# Substitutions in a minibinder against an ANAPC4_WD40 domain-containing protein

The target is an ANAPC4_WD40 domain-containing protein from Strongyloidea, possibly just one domain of it.

Target sequence: MEKIFAWSPCSGWLCLASQVQAAVQINFFTHKGARLESVVVQRKGTVSTLAWHPSSVIVIVGWSEGLLTAISPEKNEEITVEEELKSNVKFLLFSDDGKCLWAVLEDGNCNLYSFTTNNSMEKIGQANVGDNPTAFCKRLNL

Starting binder: SEEVELEEFLEVFSEFFDEEVVEAMRELFELLDKLRDGKVSAEEFAEVKRKAEKVAELIEKNHGYEVDVFVRVVDNGDKSRPYIEMTMRPRPRR

Co-folded model of the target and the binder:
């Protein structure tokens, strides 16, 4: 069964996405390990990747069905930020300043989104990187 | 208390992974908690990376996953913090 763990760099909170058969459960844990019982995302689908914002307690979740959602666990909020991608979202990467998010798609396209502190995302670019788009995006932040 | 909260997380984790993996995860979690309030030095980041890679190695070895570990430093002006992500996919059977 697929599982994804990621720790927020600013808060130390842990996001755990766990796929069990036809269900996905997304749980959050504080930096001390306490589960946030008020914020449990459970839905049908497949989570393929996630990325924490570098300086806000916000995680972006990439779904194989071509969906991007944003979860603010402190506010117990989940919103859809992109819903008709034509390919699996393989990798998500925030810039260090948190102003941009790259979404790497399985078909080789990379979408660039602007991100604001109001949890607002806007697609501002798209490129086909061709060979090894995940490595390309990882190098942009190193 | 903090020990109780971490044990609650590890109980959940133990539903998926064996005691060897759980213990490695405990060590990683405790290290991350120690480092919460400061800038991460190069030596501290190397320790974080080593412990994260140990967790991933044990998951691969003991549970038959392919684990992709992404570890980097996020430096956004005032802080330098470790970012850690692990993605586990079932290894194709052979």
């Amino acid at each position: 069964m697929e599982k994804i763990f990621a720790w927020s760099p600013c808060s130390g909170w842990l996001c755990l996405a766990s796929q069990v058969q036809a269900a996905v459960q997304i749980n959050f844990f504080t930096h001390k390990g306490a589960r946030l019982e008020s914020v449990v995302v459970q839905r049908k689908g497949t989570v393929s990747t996630l990325a924490w914002h570098p300086s806000s307690v916000i995680v972006i979740v990439g779904w194989s069905e071509g969906l991007l959602t944003a979860i603010s666990p402190e506010k117990n909020e989940e919103i859809t930020v992109e819903e008709e991608l034509k390919s699996n979202v393989k990798f998500l990467l925030f810039s260090d300043d948190g102003k941009c998010l790259w979404a790497v798609l399985e078909d080789g396209n990379c979408n660039l989104y602007s991100f604001t502190t109001n949890n607002s995302m806007e697609k501002i670019g798209q490129a086909n990187v061709g060979d090894n788009p995940t490595a390309f995006c990882k190098r942009l932040n190193l | 208390s903090e020990e109780v909260e971490l044990e609650e997380f590890l109980e959940v984790f133990s539903e998926f992974f064996d005691e060897e993996v759980v213990e490695a995860m405990r060590e990683l979690f405790e290290l991350l908690d120690k480092l919460r309030d400061g800038k991460v030095s190069a030596e501290e980041f190397a320790e974080v990376k080593r412990k994260a890679e140990k967790v991933a190695e044990l998951i691969e070895k003991n549970h038959g996953y392919e684990v992709d570990v992404f570890v980097r430093v996020v430096d956004n002006g005032d802080k330098s913090r470790p970012y850690i992500e692990m993605t586990m996919r079932p290894r194709p059977r052979r």

Every structure here is computed, and every verdict on binding is predicted from those structures rather than measured.

## 1. Y83H

Problem: Binder Tyr83, in strand 2, rests against target Pro9 and Trp52 and hydrogen-bonds to the Trp52 backbone. Is Y83H a predicted upgrade over the starting design?

Solution: No, it's a steep downgrade, with no reliable placement on the target. Histidine is shorter and probably cannot supply both the ring contact and the hydroxyl's reach.

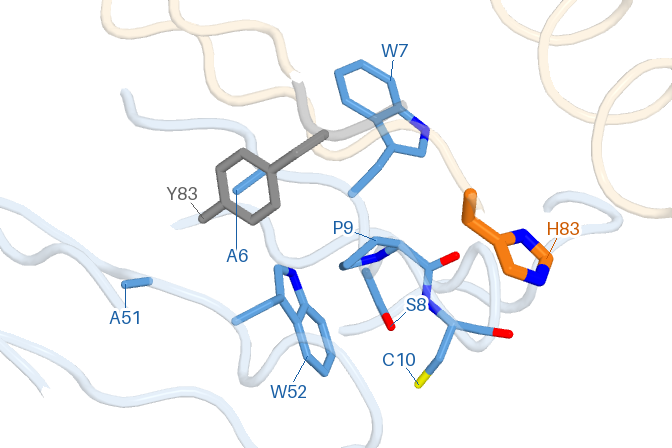
Y83H overlaid on the earlier pose near target Pro9 and Trp52, with the old side chain gray, the new one orange and target residues blue. Throughout, dashed lines are the polar contacts of just the one model drawn; the text goes by what most predictions agree on, which may be fewer bonds.

## 2. L6E, Y65F, R72Q, M88F

Problem: Binder Leu6 and Met88 make backbone hydrogen bonds with target Lys32 and Lys3, respectively. Binder Tyr65 bonds to target Met1, and binder Arg72 forms a salt bridge with target Asp96. Is the predicted effect of these four substitutions on affinity positive, negative, or null?

Solution: Strongly negative, and the pose is uncertain. Removing Tyr65's hydroxyl and Arg72's charge could both matter, but the four cannot be separated.

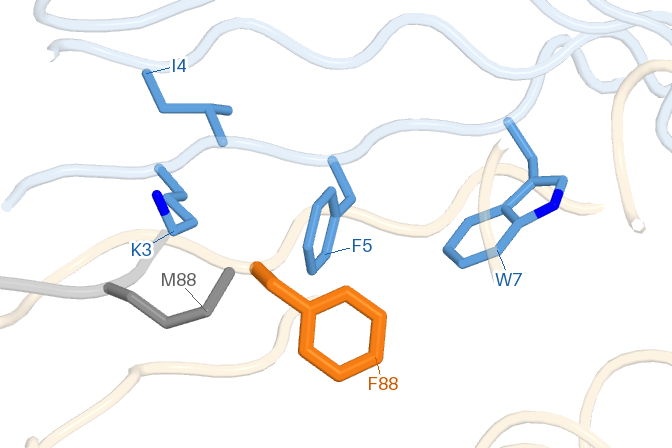
M88F overlaid on the earlier pose, beside target Lys3 and Phe5.

## 3. D75Y

Problem: Binder Asp75, in strand 1, only grazes target Asp96. Is the D75Y mutant predicted to improve on the running best?

Solution: No, it is a long step backward, with no dependable docking. So slight a contact does not explain this; perhaps the site cannot accommodate a bulky ring.

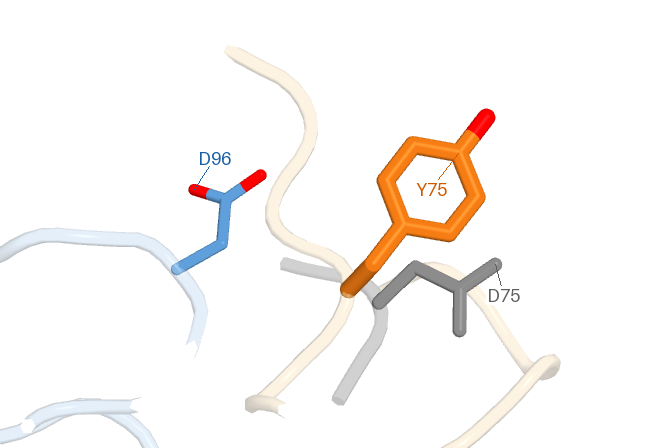
D75Y with target Asp96.

## 4. E5D, F13V, F29D, R89N

Problem: Binder Glu5 touches target Lys32 and Ala34, binder Phe13 meets target Phe5, binder Phe29 covers target His31 through Gly33, and binder Arg89 lies against target Glu2. Are these substitutions predicted to harm or help the complex?

Solution: They are very harmful, leaving no credible pose. Trading two helix phenylalanines for a small side chain and a charged one plausibly disrupts hydrophobic packing, though neither is tested alone.

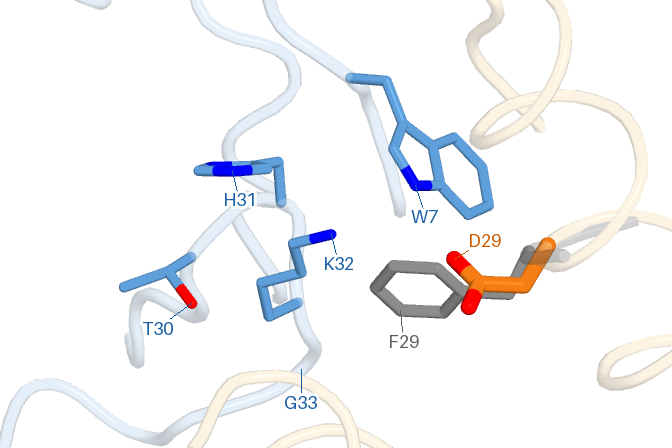
F29D overlaid on the earlier pose, near target Trp7, His31, Lys32 and Gly33.

## 5. F16Y

Problem: Binder Phe16, in helix 1, lies against target Lys3. Is the F16Y mutant predicted to bind worse than the running best?

Solution: Yes, worse. Tyr16 keeps that contact, but its hydroxyl gains no hydrogen bond to the target, and binder Phe29 leaves target Gly33. An unpaired hydroxyl may be the cost, though the contacts say little.

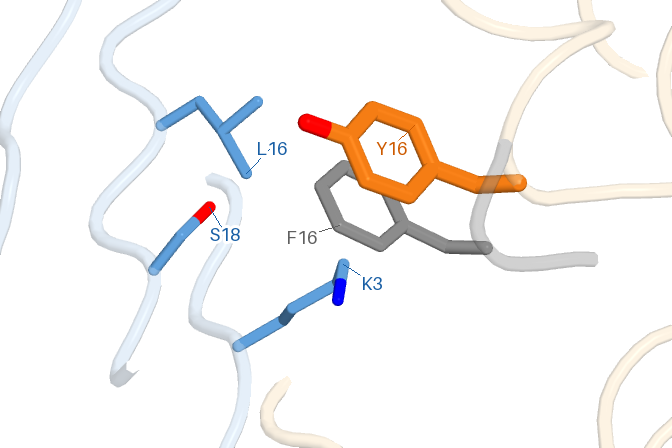
F16Y near target Lys3, Leu16 and Ser18.

## 6. F9T, R72K

Problem: Binder Phe9, in helix 1, sits against target Leu14, Phe29 and Gly33. Binder Arg72, in strand 1, touches target Leu93, bonds to the Phe94 backbone and pairs with Asp96. Is this combination expected to be deleterious to binding?

Solution: Yes, severely. Binder Thr9 bonds to the target Gly33 backbone but loses Leu14, while binder Lys72 retains only the salt bridge. The smaller surface at 9, the missing guanidinium at 72, or both may be responsible.

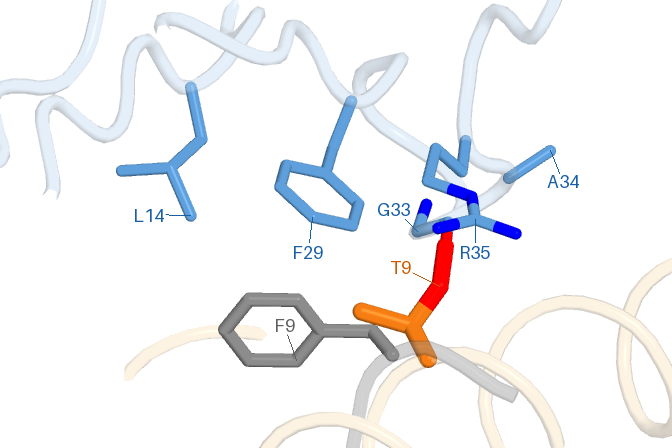
F9T beside target Leu14, Phe29 and Gly33.

## 7. F16L, M88D

Problem: Binder Phe16 touches target Lys3. Binder Met88, in strand 2, pairs with the Lys3 backbone and contacts target Phe5. Are these substitutions a predicted upgrade over the running best?

Solution: No, a downgrade. Binder Leu16 still reaches Lys3, but binder Asp88 loses the backbone bond and sits near target Glu2. Repulsion between the two acids is a likely contributor, although F16L may share the blame.

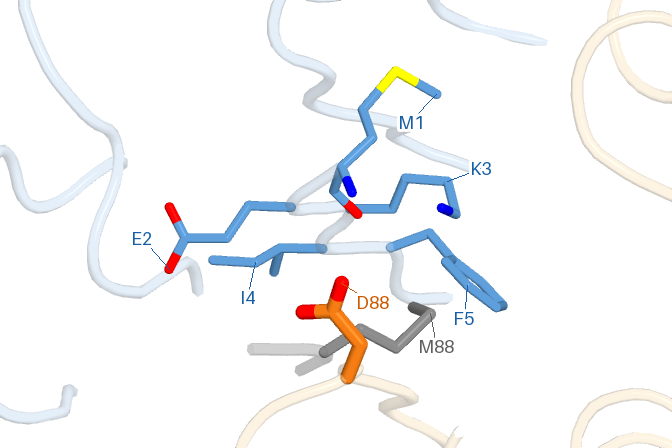
M88D beside target Glu2, Lys3 and Phe5.

## 8. R36Y

Problem: Binder Arg36, in the loop after helix 2, leans on target His31. Is the predicted effect of R36Y on affinity positive, negative, or null?

Solution: Positive, and this mutant becomes the running best. Tyr36 settles against target Ser11 and Gly12. A flat, neutral ring probably suits these small residues better than a flexible, charged chain does.

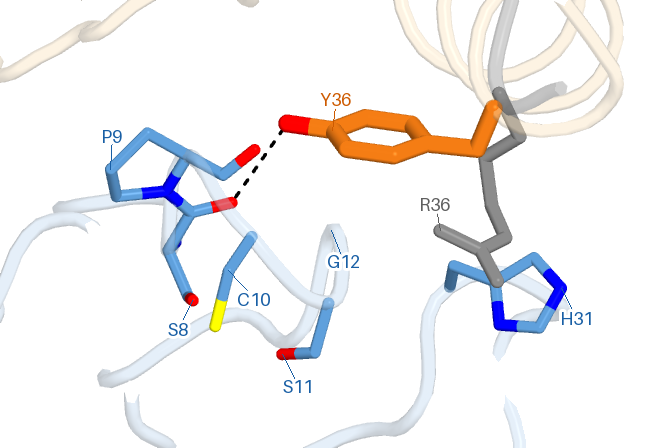
R36Y near target Ser11, Gly12 and His31.

## 9. E8D, V12E

Problem: In helix 1, binder Glu8 has no lasting contact with the target, and binder Val12 just brushes target Phe29. Is the double mutant predicted to improve on the running best?

Solution: Yes, a large improvement, and both substitutions carry forward. Binder Glu12 forms a salt bridge with target Arg35, while binder Asp8 remains unengaged. The new charge pair is the likeliest explanation, but it is not isolated.

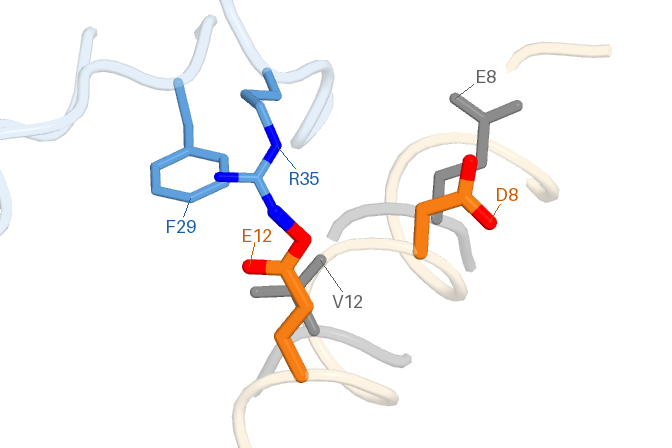
V12E and E8D with target Phe29 and Arg35.

## 10. Y65E, F70V, I84L, M88V

Problem: Binder Tyr65 now skims target Met1, and binder Phe70 rests on target Phe91 and Leu93. Binder Ile84 and Met88 meet target Trp7 and Lys3, respectively, through both backbone and side chain. Are these substitutions predicted to harm or help?

Solution: They are very harmful. Binder Leu84 and Val88 keep their backbone bonds, but Glu65 and Val70 make no stable target contact, and binder Met25 and Leu28 leave target Trp7. Lost hydrophobic coverage probably outweighs a new salt bridge between binder Glu12 and target Lys3.

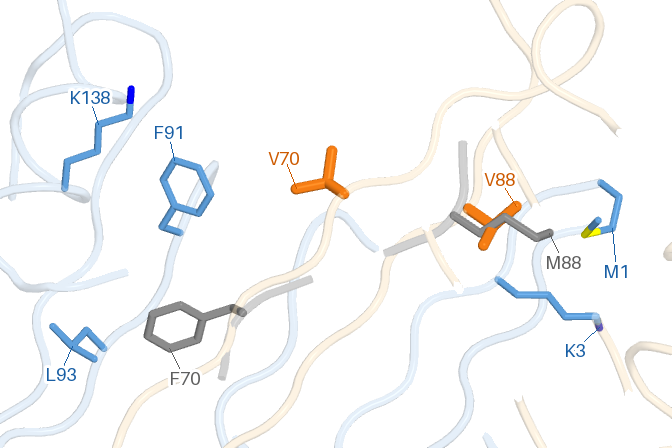
M88V and F70V with target Lys3, Phe91 and Leu93.

## 11. E2R, P82I

Problem: Binder Glu2, early in helix 1, lies against target Lys32, and binder Pro82 has a glancing contact with target Pro9. Is this mutant predicted to bind worse than the running best?

Solution: Yes, far worse. Binder Arg2 hardly meets Lys32, binder Ile82 gains nothing, and binder Tyr83 loses its bond to target Trp52. Charge reversal beside a lysine may hurt, and replacing the proline may unsettle strand 2.

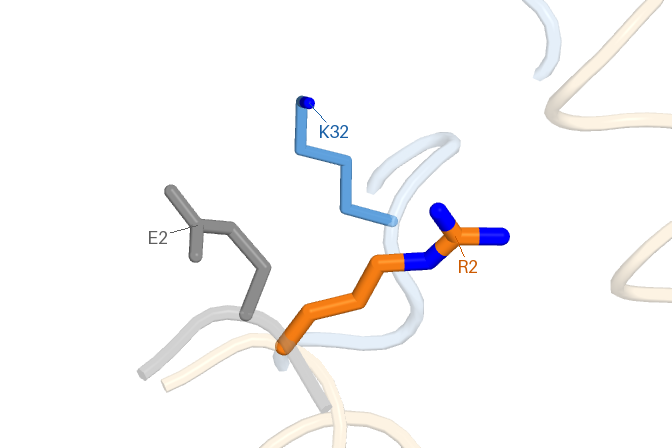
E2R beside target Lys32.

## 12. M88V

Problem: Binder Met88 lies alongside target Lys3 and bonds to its backbone. Is M88V on its own expected to be deleterious to binding?

Solution: No, it is neutral, and Met88 stays. Valine suits a strand and preserves both interactions. This suggests that the drop in trial 10 depends on the other substitutions.

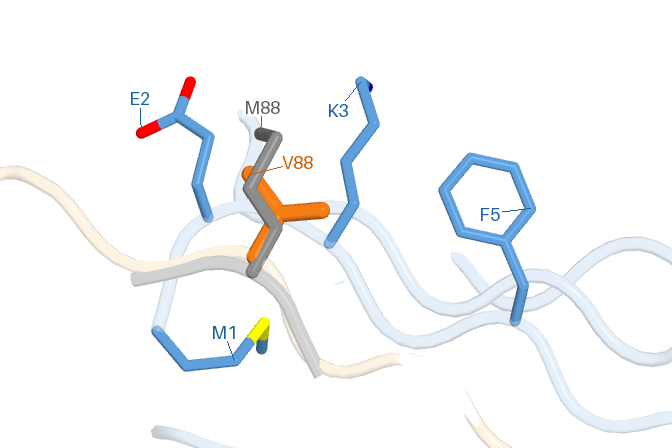
M88V near target Met1, Lys3 and Phe5.

## 13. E5S, F9I

Problem: Binder Glu5 lightly touches target Lys32 through Ala34, while binder Phe9 presses against target Leu14 and Phe29. Is this pair a predicted upgrade over the running best?

Solution: No, a major downgrade. Binder Ser5 remains peripheral and binder Ile9 keeps both hydrophobic partners, yet the backbone bond between binder Leu6 and target Lys32 disappears. Isoleucine's branched shape may seat helix 1 differently than a ring does, and serine may weaken that helix.

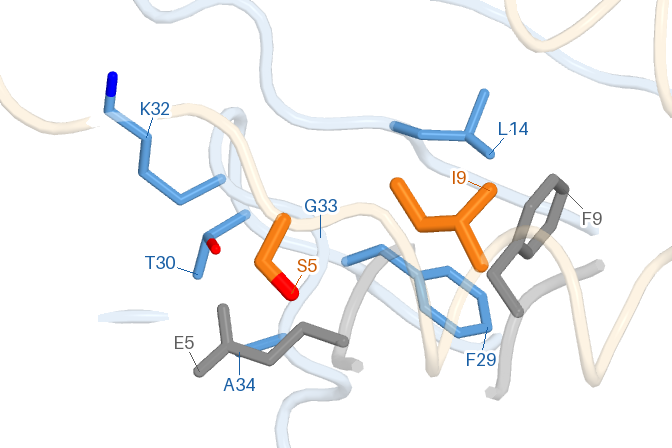
F9I and E5S near target Leu14, Phe29 and Lys32.

## 14. F16W, D75P, E85K, M86L

Problem: Binder Phe16 touches target Met1 and Lys3, and binder Asp75 bonds through its backbone to target Asp96. In strand 2, binder Glu85 contacts target Ile4, and binder Met86 pairs with target Phe5. Is the predicted effect of these substitutions positive, negative, or null?

Solution: Positive, and all four join the running best. Binder Trp16 adds target Leu16, binder Pro75 rests against target Asp96, and binder Leu86 adds target Trp7. Binder Lys85 reaches target Ala6 and hydrogen-bonds to target Thr49 and the Leu50 backbone. Broader packing and new polar bonds may both help, but no single substitution earns the credit.

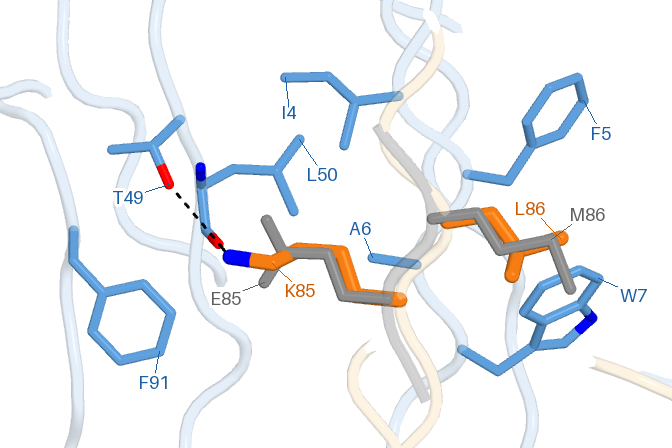
E85K and M86L among target Phe5, Trp7, Thr49 and Leu50.

## 15. F13M, Y36R, I84H, M88H

Problem: Binder Phe13 meets target Phe5, and binder Tyr36 now touches target His31. Binder Ile84 and Met88 pair with target Trp7 and Lys3, respectively. Is this mutant predicted to improve on the running best?

Solution: No, it falls far behind, with no trustworthy pose. It undoes the favorable R36Y and puts polar histidines at two hydrophobic strand positions, any of which could contribute.

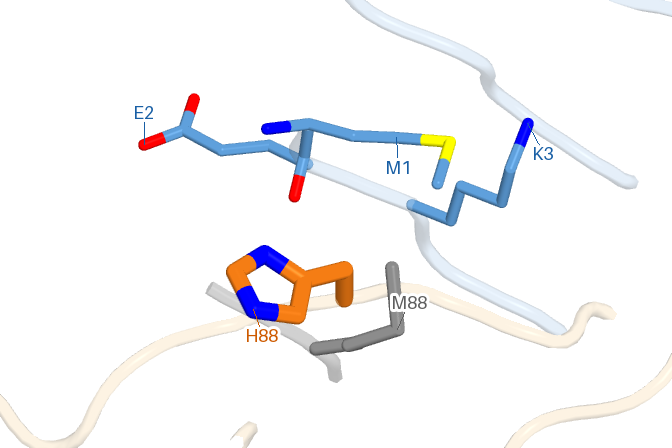
M88H overlaid on the earlier pose, beside target Met1, Glu2 and Lys3.

## 16. L6F, F17M, L28V, P82E

Problem: Binder Leu6 bonds to the target Lys32 backbone, and binder Leu28 touches target Trp7. Binder Phe17 and Pro82 only graze target Phe5 and Pro9, respectively. Are these substitutions predicted to harm or help?

Solution: They are very harmful, and the binder's position becomes uncertain. Resizing three hydrophobic residues may disturb the binder's own core, but no particular cause can be identified.

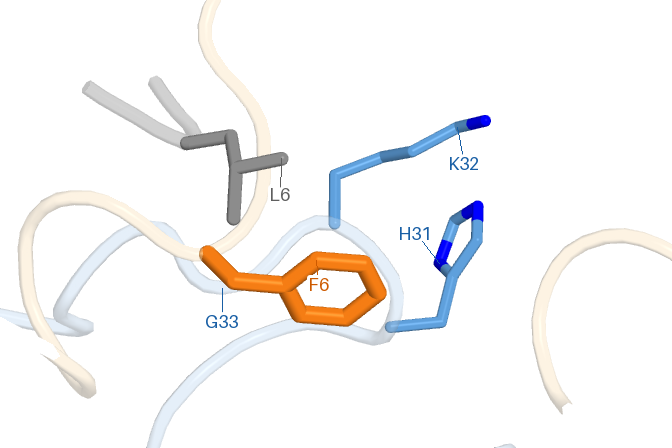
L6F near target His31, Lys32 and Gly33.

## 17. D33Q

Problem: Binder Asp33, in helix 2, forms a salt bridge with target Lys32. Is the D33Q mutant predicted to bind worse than the running best?

Solution: No, they're comparable, and Asp33 is retained. Gln33 still touches Lys32 and hydrogen-bonds to the backbone of target His31 and Lys32, apparently compensating for the lost charge pair.

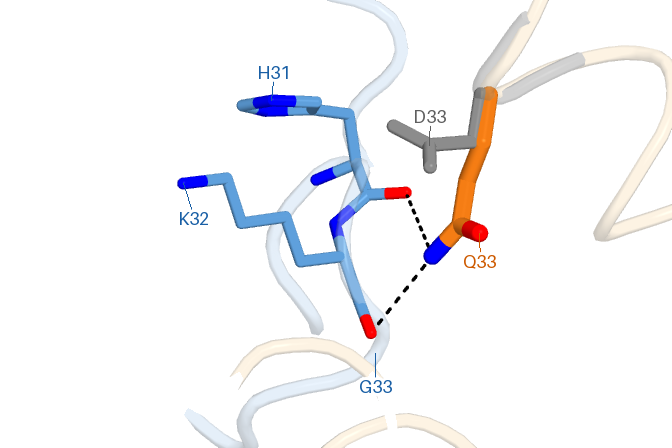
D33Q beside target His31 and Lys32.

## 18. F9Q, Y36Q, F70L, L86E

Problem: Binder Phe9 covers target Leu14, Phe29 and Gly33, and binder Tyr36 touches target His31. Binder Phe70 meets target Phe91 and Asn141, while binder Leu86 lies against target Phe5 and Trp7. Is this set expected to be deleterious to binding?

Solution: Yes, severely, and no convincing complex emerges. Three rings vanish and a charge arrives beside two target aromatics, probably eroding several nonpolar contacts at once.

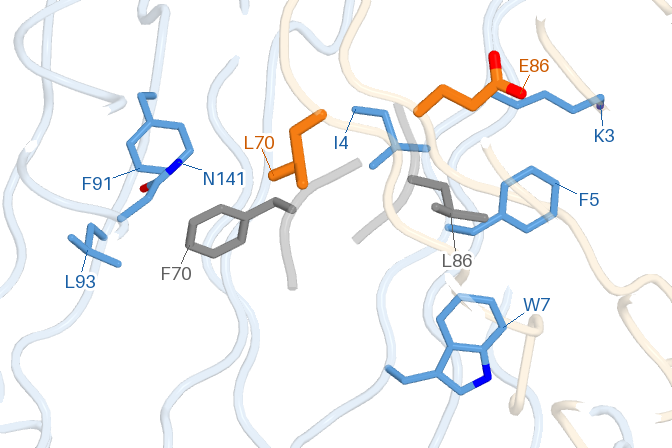
L86E and F70L overlaid on the earlier pose, near target Phe5, Trp7 and Phe91.

## 19. F9W, K85I

Problem: Binder Phe9 contacts target Leu14, Phe29 and Gly33. Binder Lys85 touches target Ile4 and Ala6 and bonds to Thr49 and Leu50. Is this pair a predicted upgrade over the running best?

Solution: No, it's a sideways move and is not kept. Binder Trp9 loses Leu14 but gains a backbone bond with Gly33, and binder Asp8 now engages target Gly33 through Arg35. Binder Ile85 retains only Ala6. The gains may offset the losses, or both sites may simply tolerate these replacements.

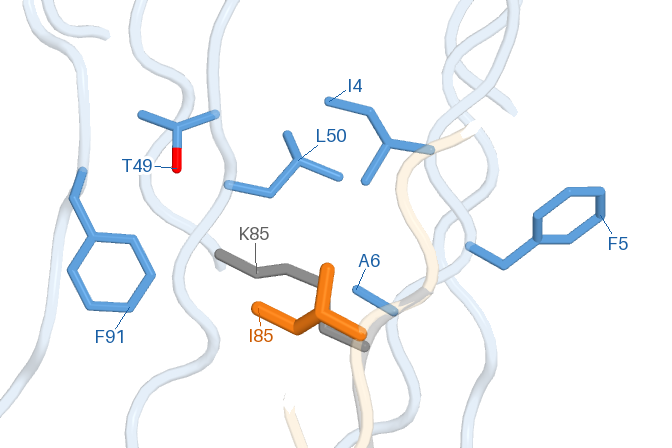
K85I near target Ala6, Thr49 and Leu50.

## The best design and what this target wants

The best design overall is the mutant from trial 14. It carries E8D, V12E, F16W, R36Y, D75P, E85K and M86L, and is predicted to bind far better than the starting design, with a confidently modelled interface.

Final binder: SEEVELEDFLEEFSEWFDEEVVEAMRELFELLDKLYDGKVSAEEFAEVKRKAEKVAELIEKNHGYEVDVFVRVVPNGDKSRPYIKLTMRPRPRR

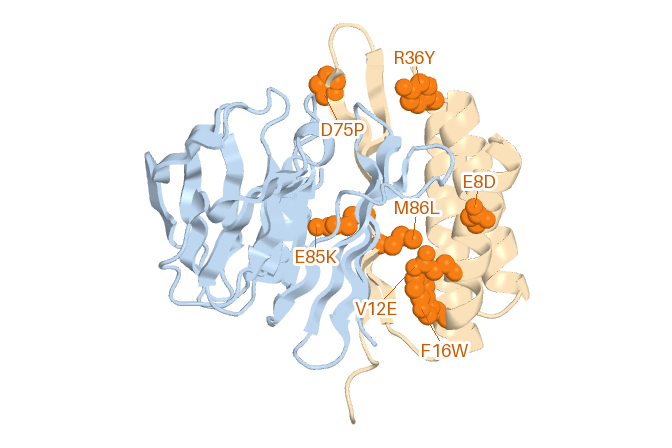
The final complex, with the target pale blue, the binder pale orange and side chains that differ from the start as orange spheres.

The predictions favor a binder whose strand 2 pairs with the target's first strand, joining binder positions 84, 86 and 88 to target Trp7, Phe5 and Lys3. Hydrophobic side chains suit those positions, with valine as acceptable as methionine at 88. Binder Phe13, Met25, Leu28 and Leu32 add further cover over target Phe5 and Trp7.

They also favor aromatic rings at binder positions 9, 16, 29, 36, 70 and 83. Single substitutions give the clearest evidence: tyrosine is preferred to histidine at 83 and to arginine at 36, but fares worse than phenylalanine at 16. Support for tryptophan at 16, and for the other rings, comes from combined changes.

Around this core, the favored design pairs binder Glu2, Glu12 and Arg72 with target Lys32, Arg35 and Asp96, respectively. Binder position 33 accepts aspartate or glutamine, and the hydrogen bonds of binder Lys85 appear dispensable, at least alongside F9W.

The predictions disfavor tyrosine at binder position 75. More tentatively, they argue against shrinking the interface rings, placing polar residues at 84, 86 or 88, replacing Pro82, and bringing like charges next to target Glu2 or Lys32.